# Tuning a nanobody against a YmaF-like protein

The starting design was a nanobody of 112 residues directed at a YmaF-like protein from Bacillales. Residues are numbered sequentially along each chain, without an antibody numbering scheme.

Target sequence: MEIPVTGFVVNNNDSDSEHSHILYLTSWNGIPIHVHEFKGVTSFDVGHDHRYASKTEPAPSGVQHVHRYCTFTSVDNEHRHLIKGVTGPAIPLRGGGHFHCFEGCTTVSGAIPHTHEYSGKTGDALDC

Starting nanobody: EVQLVESGGGLVQAGGSLRLSCVASGISISRNWLAWYRQPPGNERDWVATILIRSTMYADSVKGRFTVSRDNAKNTLYLQMNSLEPEDTATYYCWDINNKIWGQGTLVTVSS

Computed backbone of the complex, before any changes:
């Protein structure tokens, strides 16, 4: 008789009281994940710019990948914009680590409808 | 068929200048993200510069000395290299990020 799993399972092989199974059936290799610092200043348009500072969505470590991102800008001139998109592929650094390039346009916002451009490089990978 | 062909490499004295070209065929480069990499002798490929739709980015080691640009009419990516140093000696590759295509490389040797 099978009992439906209603929770998280971790296999540590420590003691029986601390023993659990890791149930990640969609990731048979347990690849670690990471994020990057995602920040910058938008282009100056309609008399202002905006700041953004967030982290990318996670992606698998140790393989070629991209990161999705989705964050709001700072509120300036009584409005903000959404920054949403996907980075370029990982660019390895000598000695280890990597970063990603990104470029895009914000959503439309403001009393006079407008957008801003943004571009940059992420920070180094941060473990989750 | 998409191809990237680098040219313009050669021997140059330290402090000199060189301009590399990467001619694309089978695609238009105007809407693509492109990069220059280099591989020093006996080492792994190292990122040099990236050109996006509206922006450019450079490795710290080349910033202020190298300039990436494109000429859409000639479907060509350029790397202008000034103030060359012996540590710039490498095979230089262009890379089309969108199509994941590498060029064959052009050798740059900077003598001291």
């Amino acid at each position: 008789m099978e009992i439906p799993v209603t929770g998280f399972v971790v296999n540590n092989n420590d003691s029986d009281s601390e023993h659990s199974h890791i149930l990640y059936l969609t990731s048979w290799n347990g690849i670690p994940i990471h994020v990057h610092e995602f920040k910058g200043v938008t282009s100056f348009d309609v008399g202002h710019d905006h700041r953004y500072a967030s982290k990318t969505e996670p992606a698998p470590s140790g393989v070629q990948h991209v990161h999705r991102y989705c964050t709001f800008t700072s509120v300036d001139n009584e409005h903000r914009h959404l920054i949403k998109g996907v980075t370029g592929p990982a660019i390895p650094l000598r000695g280890g680590g990597h970063f990603h390039c990104f470029e895009g346009c914000t959503t439309v916002s403001g009393a006079i409808p407008h957008t801003h451009e943004y571009s940059g490089k992420t920070g180094d990978a941060l473990d989750c | 068929e998409v191809q990237l062909v680098e040219s313009g490499g050669g021997l140059v004295q330290a402090g000199g200048s060189l301009r590399l070209s990467c001619v694309a065929s089978g695609i238009s480069i105007s809407r693509n993200w492109l990069a220059w990499y280099r591989q020093p002798p006996g080492n792994e490929r190292d990122w040099v510069a990236t050109i996006l739709i509206r922006s450019t980015m450079y490795a710290d080691s080349v910033k202020g000395r190298f300039t990436v640009s494109r000429d859409n009419a000639k479907n060509t990516l350029y790397l202008q290299m000034n103030s060359l140093e012996p540590e710039d000696t490498a095979t230089y590759y262009c890379w089309d990020i969108n199509n994941k295509i590498w060029g064959q490389g052009t050798l740059v040797t900077v003598s001291s």

The nanobody's CDR2 lay along the target's strands, with the backbones of Ile53, Arg54 and Ser55 hydrogen-bonded to target Glu103. Trp33 of CDR1 rested beside them, and Trp95 and Ile97 of CDR3 met target Pro89. In the framework, Trp47 contacted target Ile91, Phe99 and Lys121, while Asp46 formed a salt bridge with target Arg94.

All structures, and all gains or losses of binding, were computed rather than measured.

## Design 1: Trp33→Ala, Leu52→Phe and Arg54→Lys

The nanobody's Trp33 had covered target Gly88, Cys101, Phe102 and Glu103, and its Leu52 had touched target Glu103. Arg54 had formed a salt bridge with target Glu117 and a hydrogen bond to the backbone of target Gly104.

This variant was predicted to bind far more weakly than the starting design, which was retained. No reliable binding mode emerged. Losing the large indole ring was a plausible cause, but the three substitutions could not be separated.

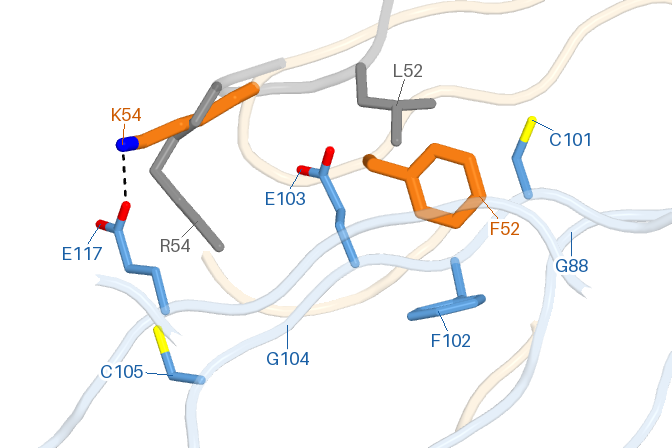
Arg54→Lys and Leu52→Phe are shown near target Glu103 and Glu117, with old side chains in gray, new ones in orange and target residues in blue. The close-ups each come from a single predicted structure, whose polar contacts are dashed; the text goes by what most predictions agree on, which may be fewer bonds.

## Design 2: Trp33→Val, Thr50→Trp and Leu52→Phe

The nanobody's Trp33 and Thr50 had both touched target Cys101, with Leu52 against target Glu103.

Once these substitutions were in the sequence, computed affinity was much lower, and the model could not place the nanobody with any certainty. Adding aromatic bulk at neighboring positions apparently did not make up for removing it at position 33, and may itself have crowded the interface.

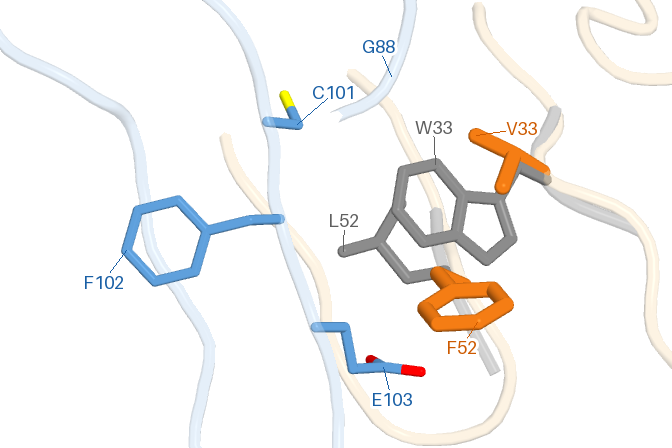
Leu52→Phe and Trp33→Val are laid onto the earlier design's pose beside target Gly88, Cys101, Phe102 and Glu103.

## Design 3: Ser55→Tyr

Ser55 in CDR2 had hydrogen-bonded to target Glu103 through both its backbone and its hydroxyl.

In silico, the substitution sharply lowered affinity and left no dependable model of the complex. Tyrosine also carries a hydroxyl, but at the end of a large ring, probably too far out to replace a short bond near the backbone.

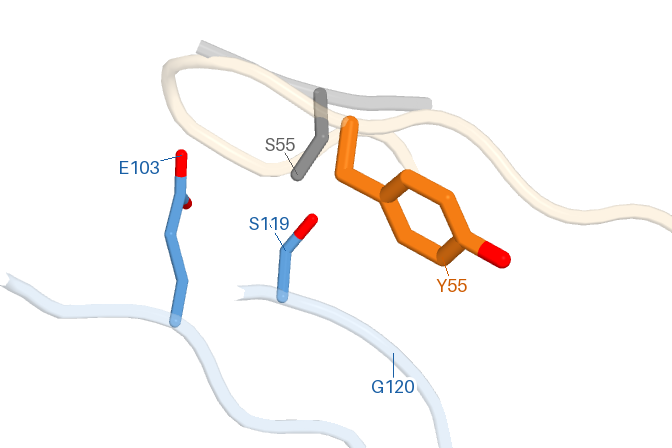
Ser55→Tyr is shown with target Glu103, Ser119 and Gly120.

## Design 4: Ile97→Leu

Ile97 in CDR3 had rested against Pro89 in a target loop.

When leucine was introduced, the predicted complex was tighter, and this became the best design so far. Leu97 touched the same proline, so the contacts alone did not explain the gain. Leucine branches farther from the backbone than isoleucine and may have fitted the nonpolar ring more comfortably.

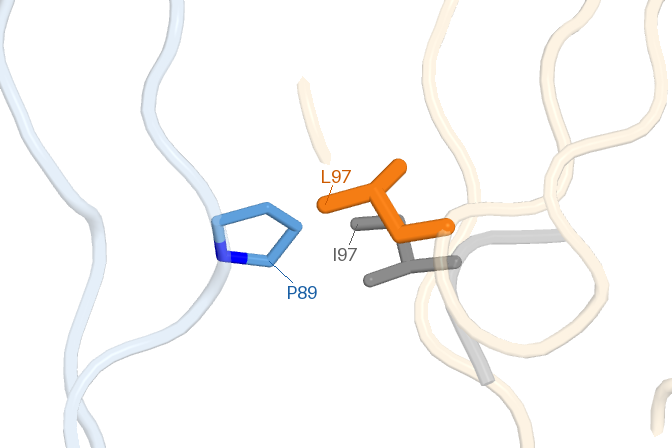
Ile97→Leu is shown beside target Pro89.

## Design 5: Trp33→Ile

The nanobody's Trp33 had spanned target Gly88 and the strand from Cys101 to Glu103.

With isoleucine in place, the nanobody was predicted to underperform the best design so far by a wide margin, and its placement became uncertain. This substitution isolated position 33. Hydrophobicity alone seemed insufficient there, probably because a compact side chain could not cover the same surface as a broad, flat indole.

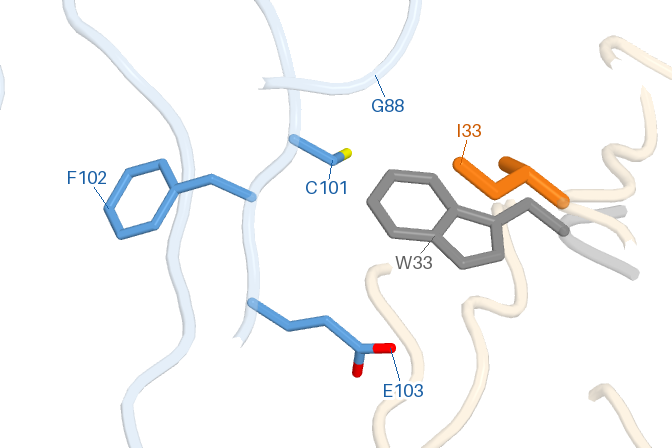
Trp33→Ile is shown with target Gly88, Cys101, Phe102 and Glu103.

## Design 6: Arg54→Phe, Tyr58→Trp and Leu97→Ser

The nanobody's Arg54 had bonded to target Glu117 and Gly104, its Tyr58 had grazed target Lys121, and its Leu97 had met target Pro89.

The variant was expected to bind more weakly than the best design so far. Phe54 kept the backbone hydrogen bond to target Glu103 and lay against Gly104 and Glu117, but could form no salt bridge. Trp58 gained a backbone hydrogen bond to target Lys121, while Ser97 hardly reached Pro89. The lost charge pair and reduced nonpolar contact may together have outweighed the new bond.

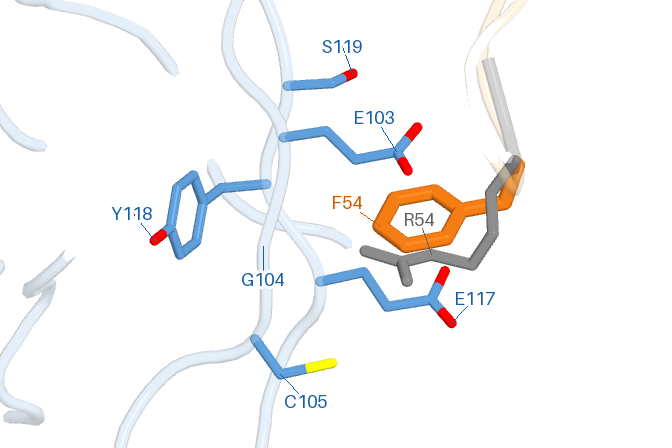
Arg54→Phe is shown with target Glu103, Gly104 and Glu117.

## Design 7: Leu97→Asn

The nanobody's Leu97 had presented a nonpolar surface to target Pro89.

Once asparagine was in the sequence, predicted affinity was far lower. Asn97 still touched the proline, but the nanobody's Trp33 lost target Cys101 and Phe102, and its Asp46 no longer lay against target Arg94. A polar amide was probably a poor partner for the proline ring, and the effect appeared to spread across the interface.

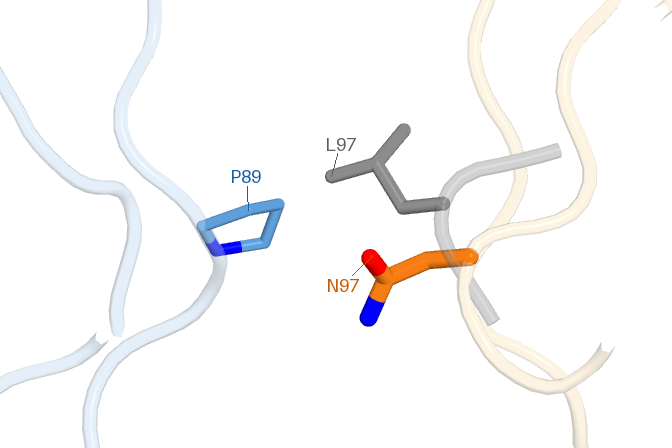
Leu97→Asn is shown beside target Pro89.

## Design 8: Leu52→Tyr

In the best design so far, Leu52 of CDR2 had touched target Cys101 and Glu103.

In silico, the substitution raised affinity, and it was carried forward. Tyr52 kept only the Glu103 contact, and the gains lay elsewhere. The nanobody's Trp33 reached target Pro89, and its framework Tyr37 met target Ile91 and hydrogen-bonded to the backbone of Pro92. The larger ring may have helped indirectly by adjusting how the nanobody sat.

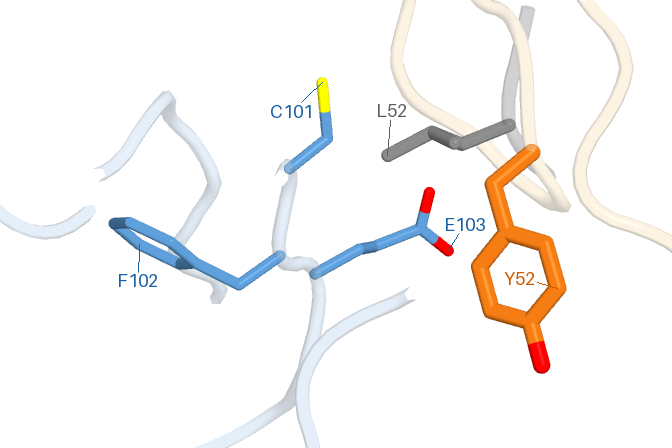
Leu52→Tyr is shown with target Cys101, Phe102 and Glu103.

## Design 9: Ser55→Gly

The nanobody's Ser55 had remained against target Glu103, bonded through backbone and side chain.

When glycine was introduced, the computed complex was much weaker, with no well-defined arrangement. Glycine removed the hydroxyl and probably loosened the loop. Taken with the tyrosine result, this suggested a need for a small polar side chain.

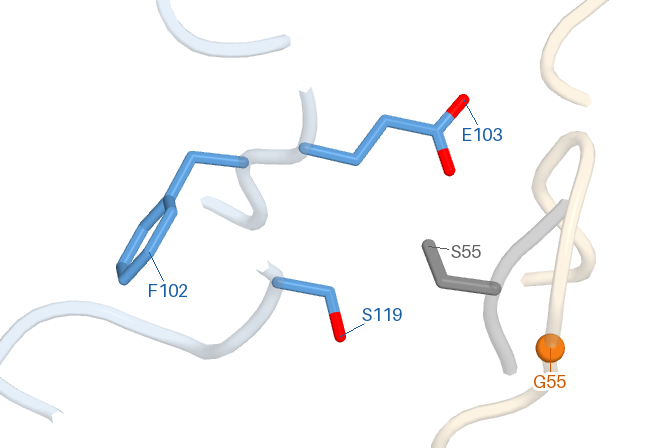
Ser55→Gly is shown with target Phe102, Glu103 and Ser119.

## Design 10: Arg54→Lys, Tyr58→Ser and Leu97→Lys

The nanobody's Arg54 had formed salt bridges with target Glu103 and Glu117. Tyr58 had brushed target Lys121, and Leu97 had contacted target Pro89 and Ile91.

With these substitutions in place, predicted binding fell far below that of the best design so far, and no trustworthy complex was obtained. Lysine kept the charge at position 54 but lacked arginine's spread of hydrogen-bond donors, while at 97 it brought charge to a nonpolar patch. Either could have contributed, as could the lost ring at 58.

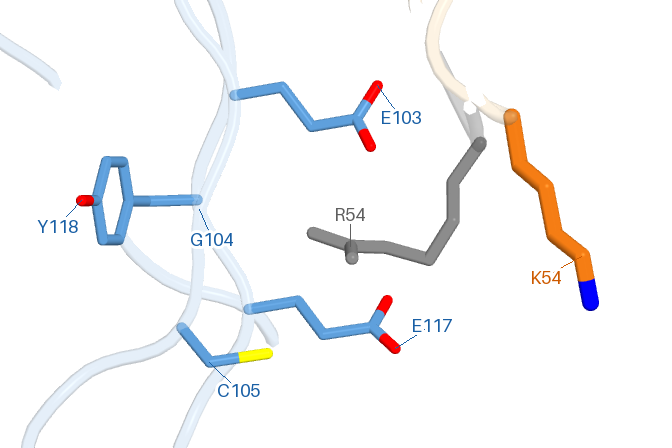
Arg54→Lys is laid onto the earlier design's pose near target Glu103, Gly104 and Glu117.

## Design 11: Tyr52→Leu, Met57→Tyr and Lys100→Asp

The nanobody's Tyr52 had touched target Glu103, its Met57 had lain across target Cys101, Gly120 and Lys121, and its Lys100 had met target Gln64.

The variant was predicted to bind more strongly and became the best design so far. The nanobody shifted on the target, and the restored Leu52 regained target Cys101. Tyr57 lay against target Gly120 and Lys121, hydrogen-bonding to Ser119 and the Gly120 backbone, while Asp100 touched target Ile22.

Elsewhere, the nanobody's Ser55 bonded to target Ser119 and its Trp47 exchanged target Lys121 for Leu93, although Arg54 lost its salt bridge to target Glu103. A flat ring may have suited the exposed strand at Gly120, but no single substitution could be credited.

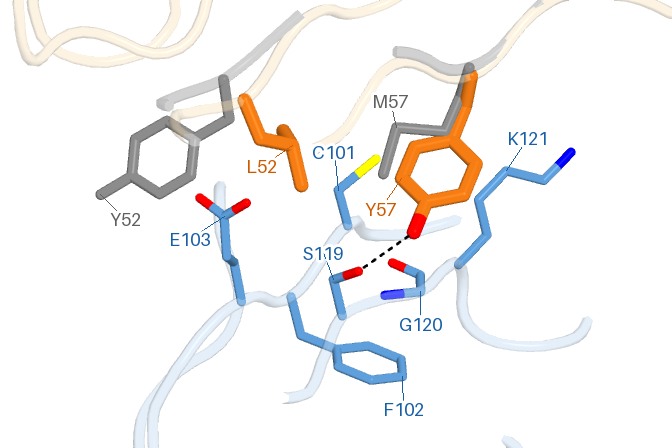
Met57→Tyr and Tyr52→Leu are shown near target Cys101, Glu103, Ser119, Gly120 and Lys121, with the old binder laid onto the new pose.

## Design 12: Asn99→Tyr

Asn99 in CDR3 had only skimmed target Ser20 and Ile22.

Once tyrosine was in the sequence, computed affinity was essentially unchanged, and the substitution was not kept. Tyr99 merely brushed target Val10, suggesting that this position lay too near the rim to matter much.

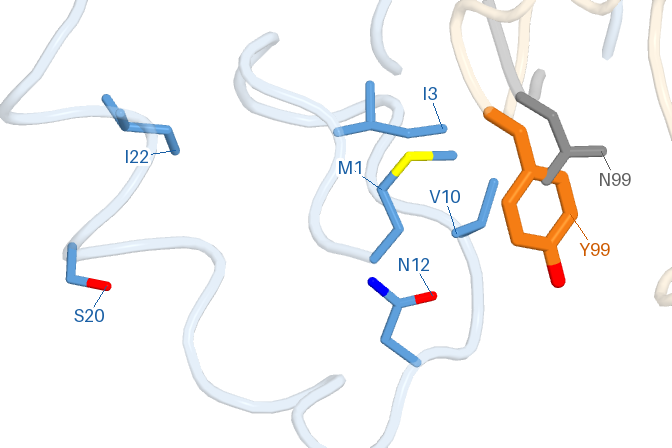
Asn99→Tyr is shown with target Val10, Ser20 and Ile22.

## Design 13: Ile53→Leu, Tyr57→Phe and Leu97→Ser

The nanobody's Ile53 had bonded through its backbone to target Glu103, and Tyr57 had bonded to target Ser119 and Gly120. Leu97 had touched target Pro89 and Ile91, with a backbone hydrogen bond to target Tyr24.

In silico, these substitutions greatly lowered affinity. Leu53 kept its backbone bond, Phe57 kept contact without hydrogen bonds, and Ser97 retained only target Pro89. The nanobody shifted, pulling Trp33 off target Cys101, Phe102 and Glu103 and bringing its Arg38 near the like-charged target Arg94. The resemblance to design 7 pointed to the polar residue at 97, without proving it responsible.

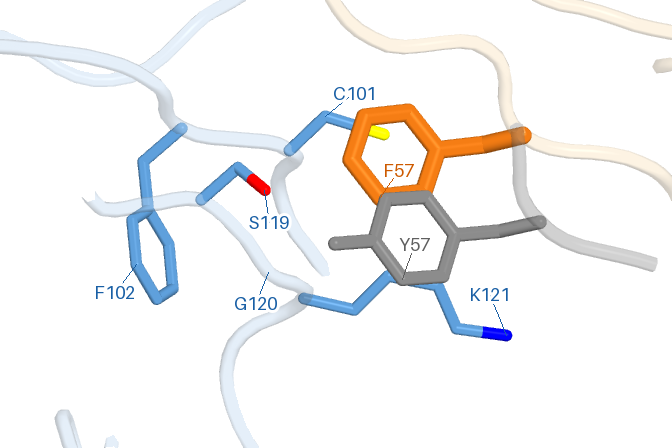
Tyr57→Phe is shown with target Cys101, Ser119, Gly120 and Lys121.

## Design 14: Trp33→Tyr, Ser55→Ile and Leu97→Ala

The nanobody's Trp33 had covered target Gly88 and Cys101 to Glu103, its Ser55 had bonded to target Glu103 and Ser119, and its Leu97 had met target Pro89, Ile91 and Tyr24.

When these substitutions were introduced, the predicted complex was far weaker and its geometry unresolved. Each position had already proved sensitive alone, so the smaller ring, missing hydroxyl and shortened nonpolar chain may all have contributed.

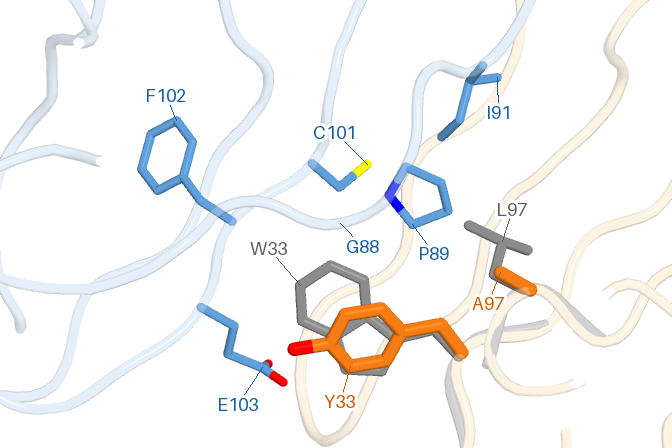
Trp33→Tyr and Leu97→Ala are laid onto the earlier design's pose near target Gly88, Pro89, Ile91 and Cys101.

## Design 15: Tyr57→Phe

The nanobody's Tyr57 had lain against target Gly120 and Lys121 while hydrogen-bonding to Ser119 and Gly120.

With phenylalanine in place, the nanobody roughly matched the best design so far in predicted binding, and tyrosine was retained. Phe57 touched target Cys101 and Ser119 to Lys121 without those bonds, and the nanobody's Leu97 lost its bond to target Tyr24. The ring therefore seemed to matter more than the hydroxyl, and this substitution alone was unlikely to explain design 13.

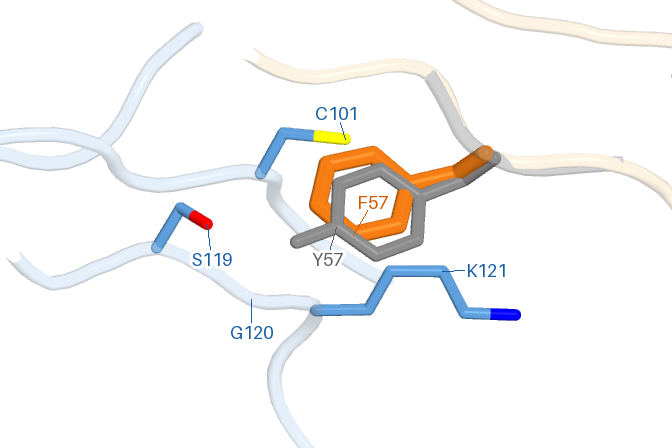
Tyr57→Phe is shown with target Cys101, Ser119, Gly120 and Lys121.

## Design 16: Tyr57→Glu, Leu97→Ile and Asn98→Asp

The nanobody's Tyr57 had engaged target Ser119 to Lys121, its Leu97 had met target Pro89, Ile91 and Tyr24, and its Asn98 had grazed target Ile22.

The variant was expected to bind far more weakly than the best design so far. Glu57 touched target Cys101, Gly120 and Lys121 but formed no salt bridge with the lysine. Ile97 kept its nonpolar contacts without the bond to target Tyr24, and Asp98 made no lasting contact. The nanobody's Tyr37 and Arg54 also lost packing. Trading a ring for an unpaired charge and undoing the gain of design 4 were both plausible causes.

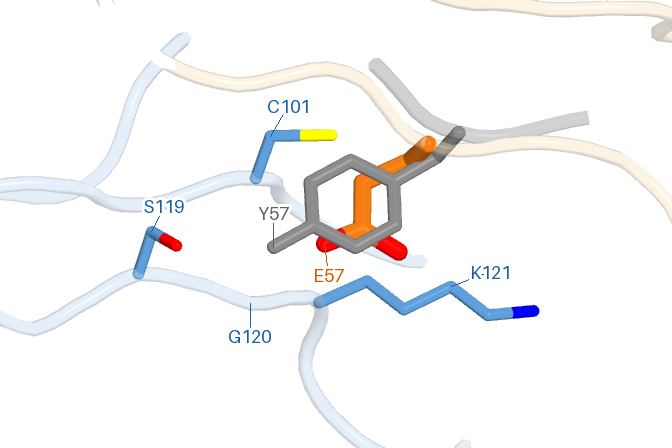
Tyr57→Glu is shown with target Cys101, Ser119, Gly120 and Lys121.

## Design 17: Arg31→Pro, Leu52→Lys and Arg54→Val

The nanobody's Arg31 had made no consistent contact, Leu52 had touched target Cys101 and Glu103, and Arg54 had bonded to target Glu103, Gly104 and Glu117.

Once these substitutions were in the sequence, predicted affinity was much lower, and no credible binding mode remained. Valine could not form the salt bridge, lysine put charge beside target Cys101, and proline may have distorted CDR1. Their separate effects were unknown.

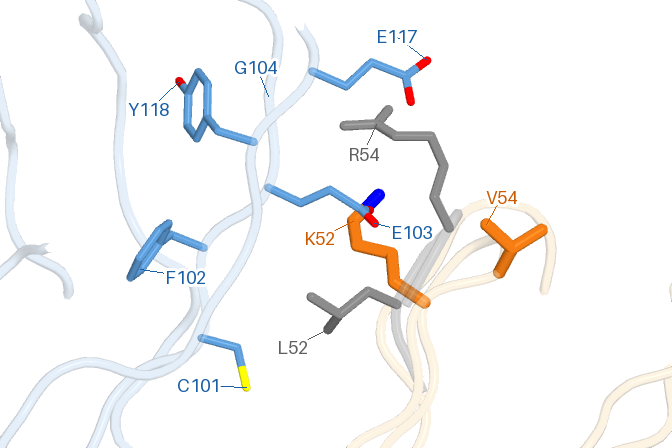
Arg54→Val and Leu52→Lys are laid onto the earlier design's pose near target Cys101, Glu103, Gly104 and Glu117.

## The final design and what the target favored

Design 11 was the best overall, with a confidently modelled interface and much stronger predicted binding than the starting nanobody. It carried Met57→Tyr, Ile97→Leu and Lys100→Asp, with position 52 back at its original leucine.

Final nanobody: EVQLVESGGGLVQAGGSLRLSCVASGISISRNWLAWYRQPPGNERDWVATILIRSTYYADSVKGRFTVSRDNAKNTLYLQMNSLEPEDTATYYCWDLNNDIWGQGTLVTVSS

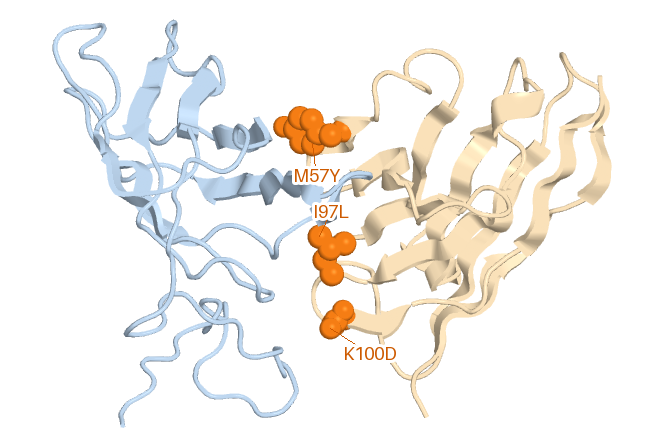
The final complex is shown with the target in pale blue, the nanobody in pale orange and the side chains that differ from the start as orange spheres.

The predictions favored tryptophan at nanobody position 33, spanning target Gly88 and Cys101 to Glu103, and leucine at 97, against target Pro89 and Ile91. In CDR2, they favored backbone hydrogen bonds from positions 53 to 55 to target Glu103, a small polar serine at 55, and tyrosine or phenylalanine at 57 over target Gly120 and Lys121. Arginine at 54, paired with target Glu117, seemed worth keeping, though it was never changed alone.

Position 52 accepted leucine or tyrosine depending on context, position 99 appeared tolerant, and the separate value of Asp100 was unknown. The nanobody's Tyr37, Glu44, Asp46, Trp47 and Trp95 contacted the target stretch from Ile91 to Gly95 but went untested.

The clearest things to avoid, according to the predictions, were a smaller side chain at 33, a bulky residue or glycine at 55, and a polar residue at 97.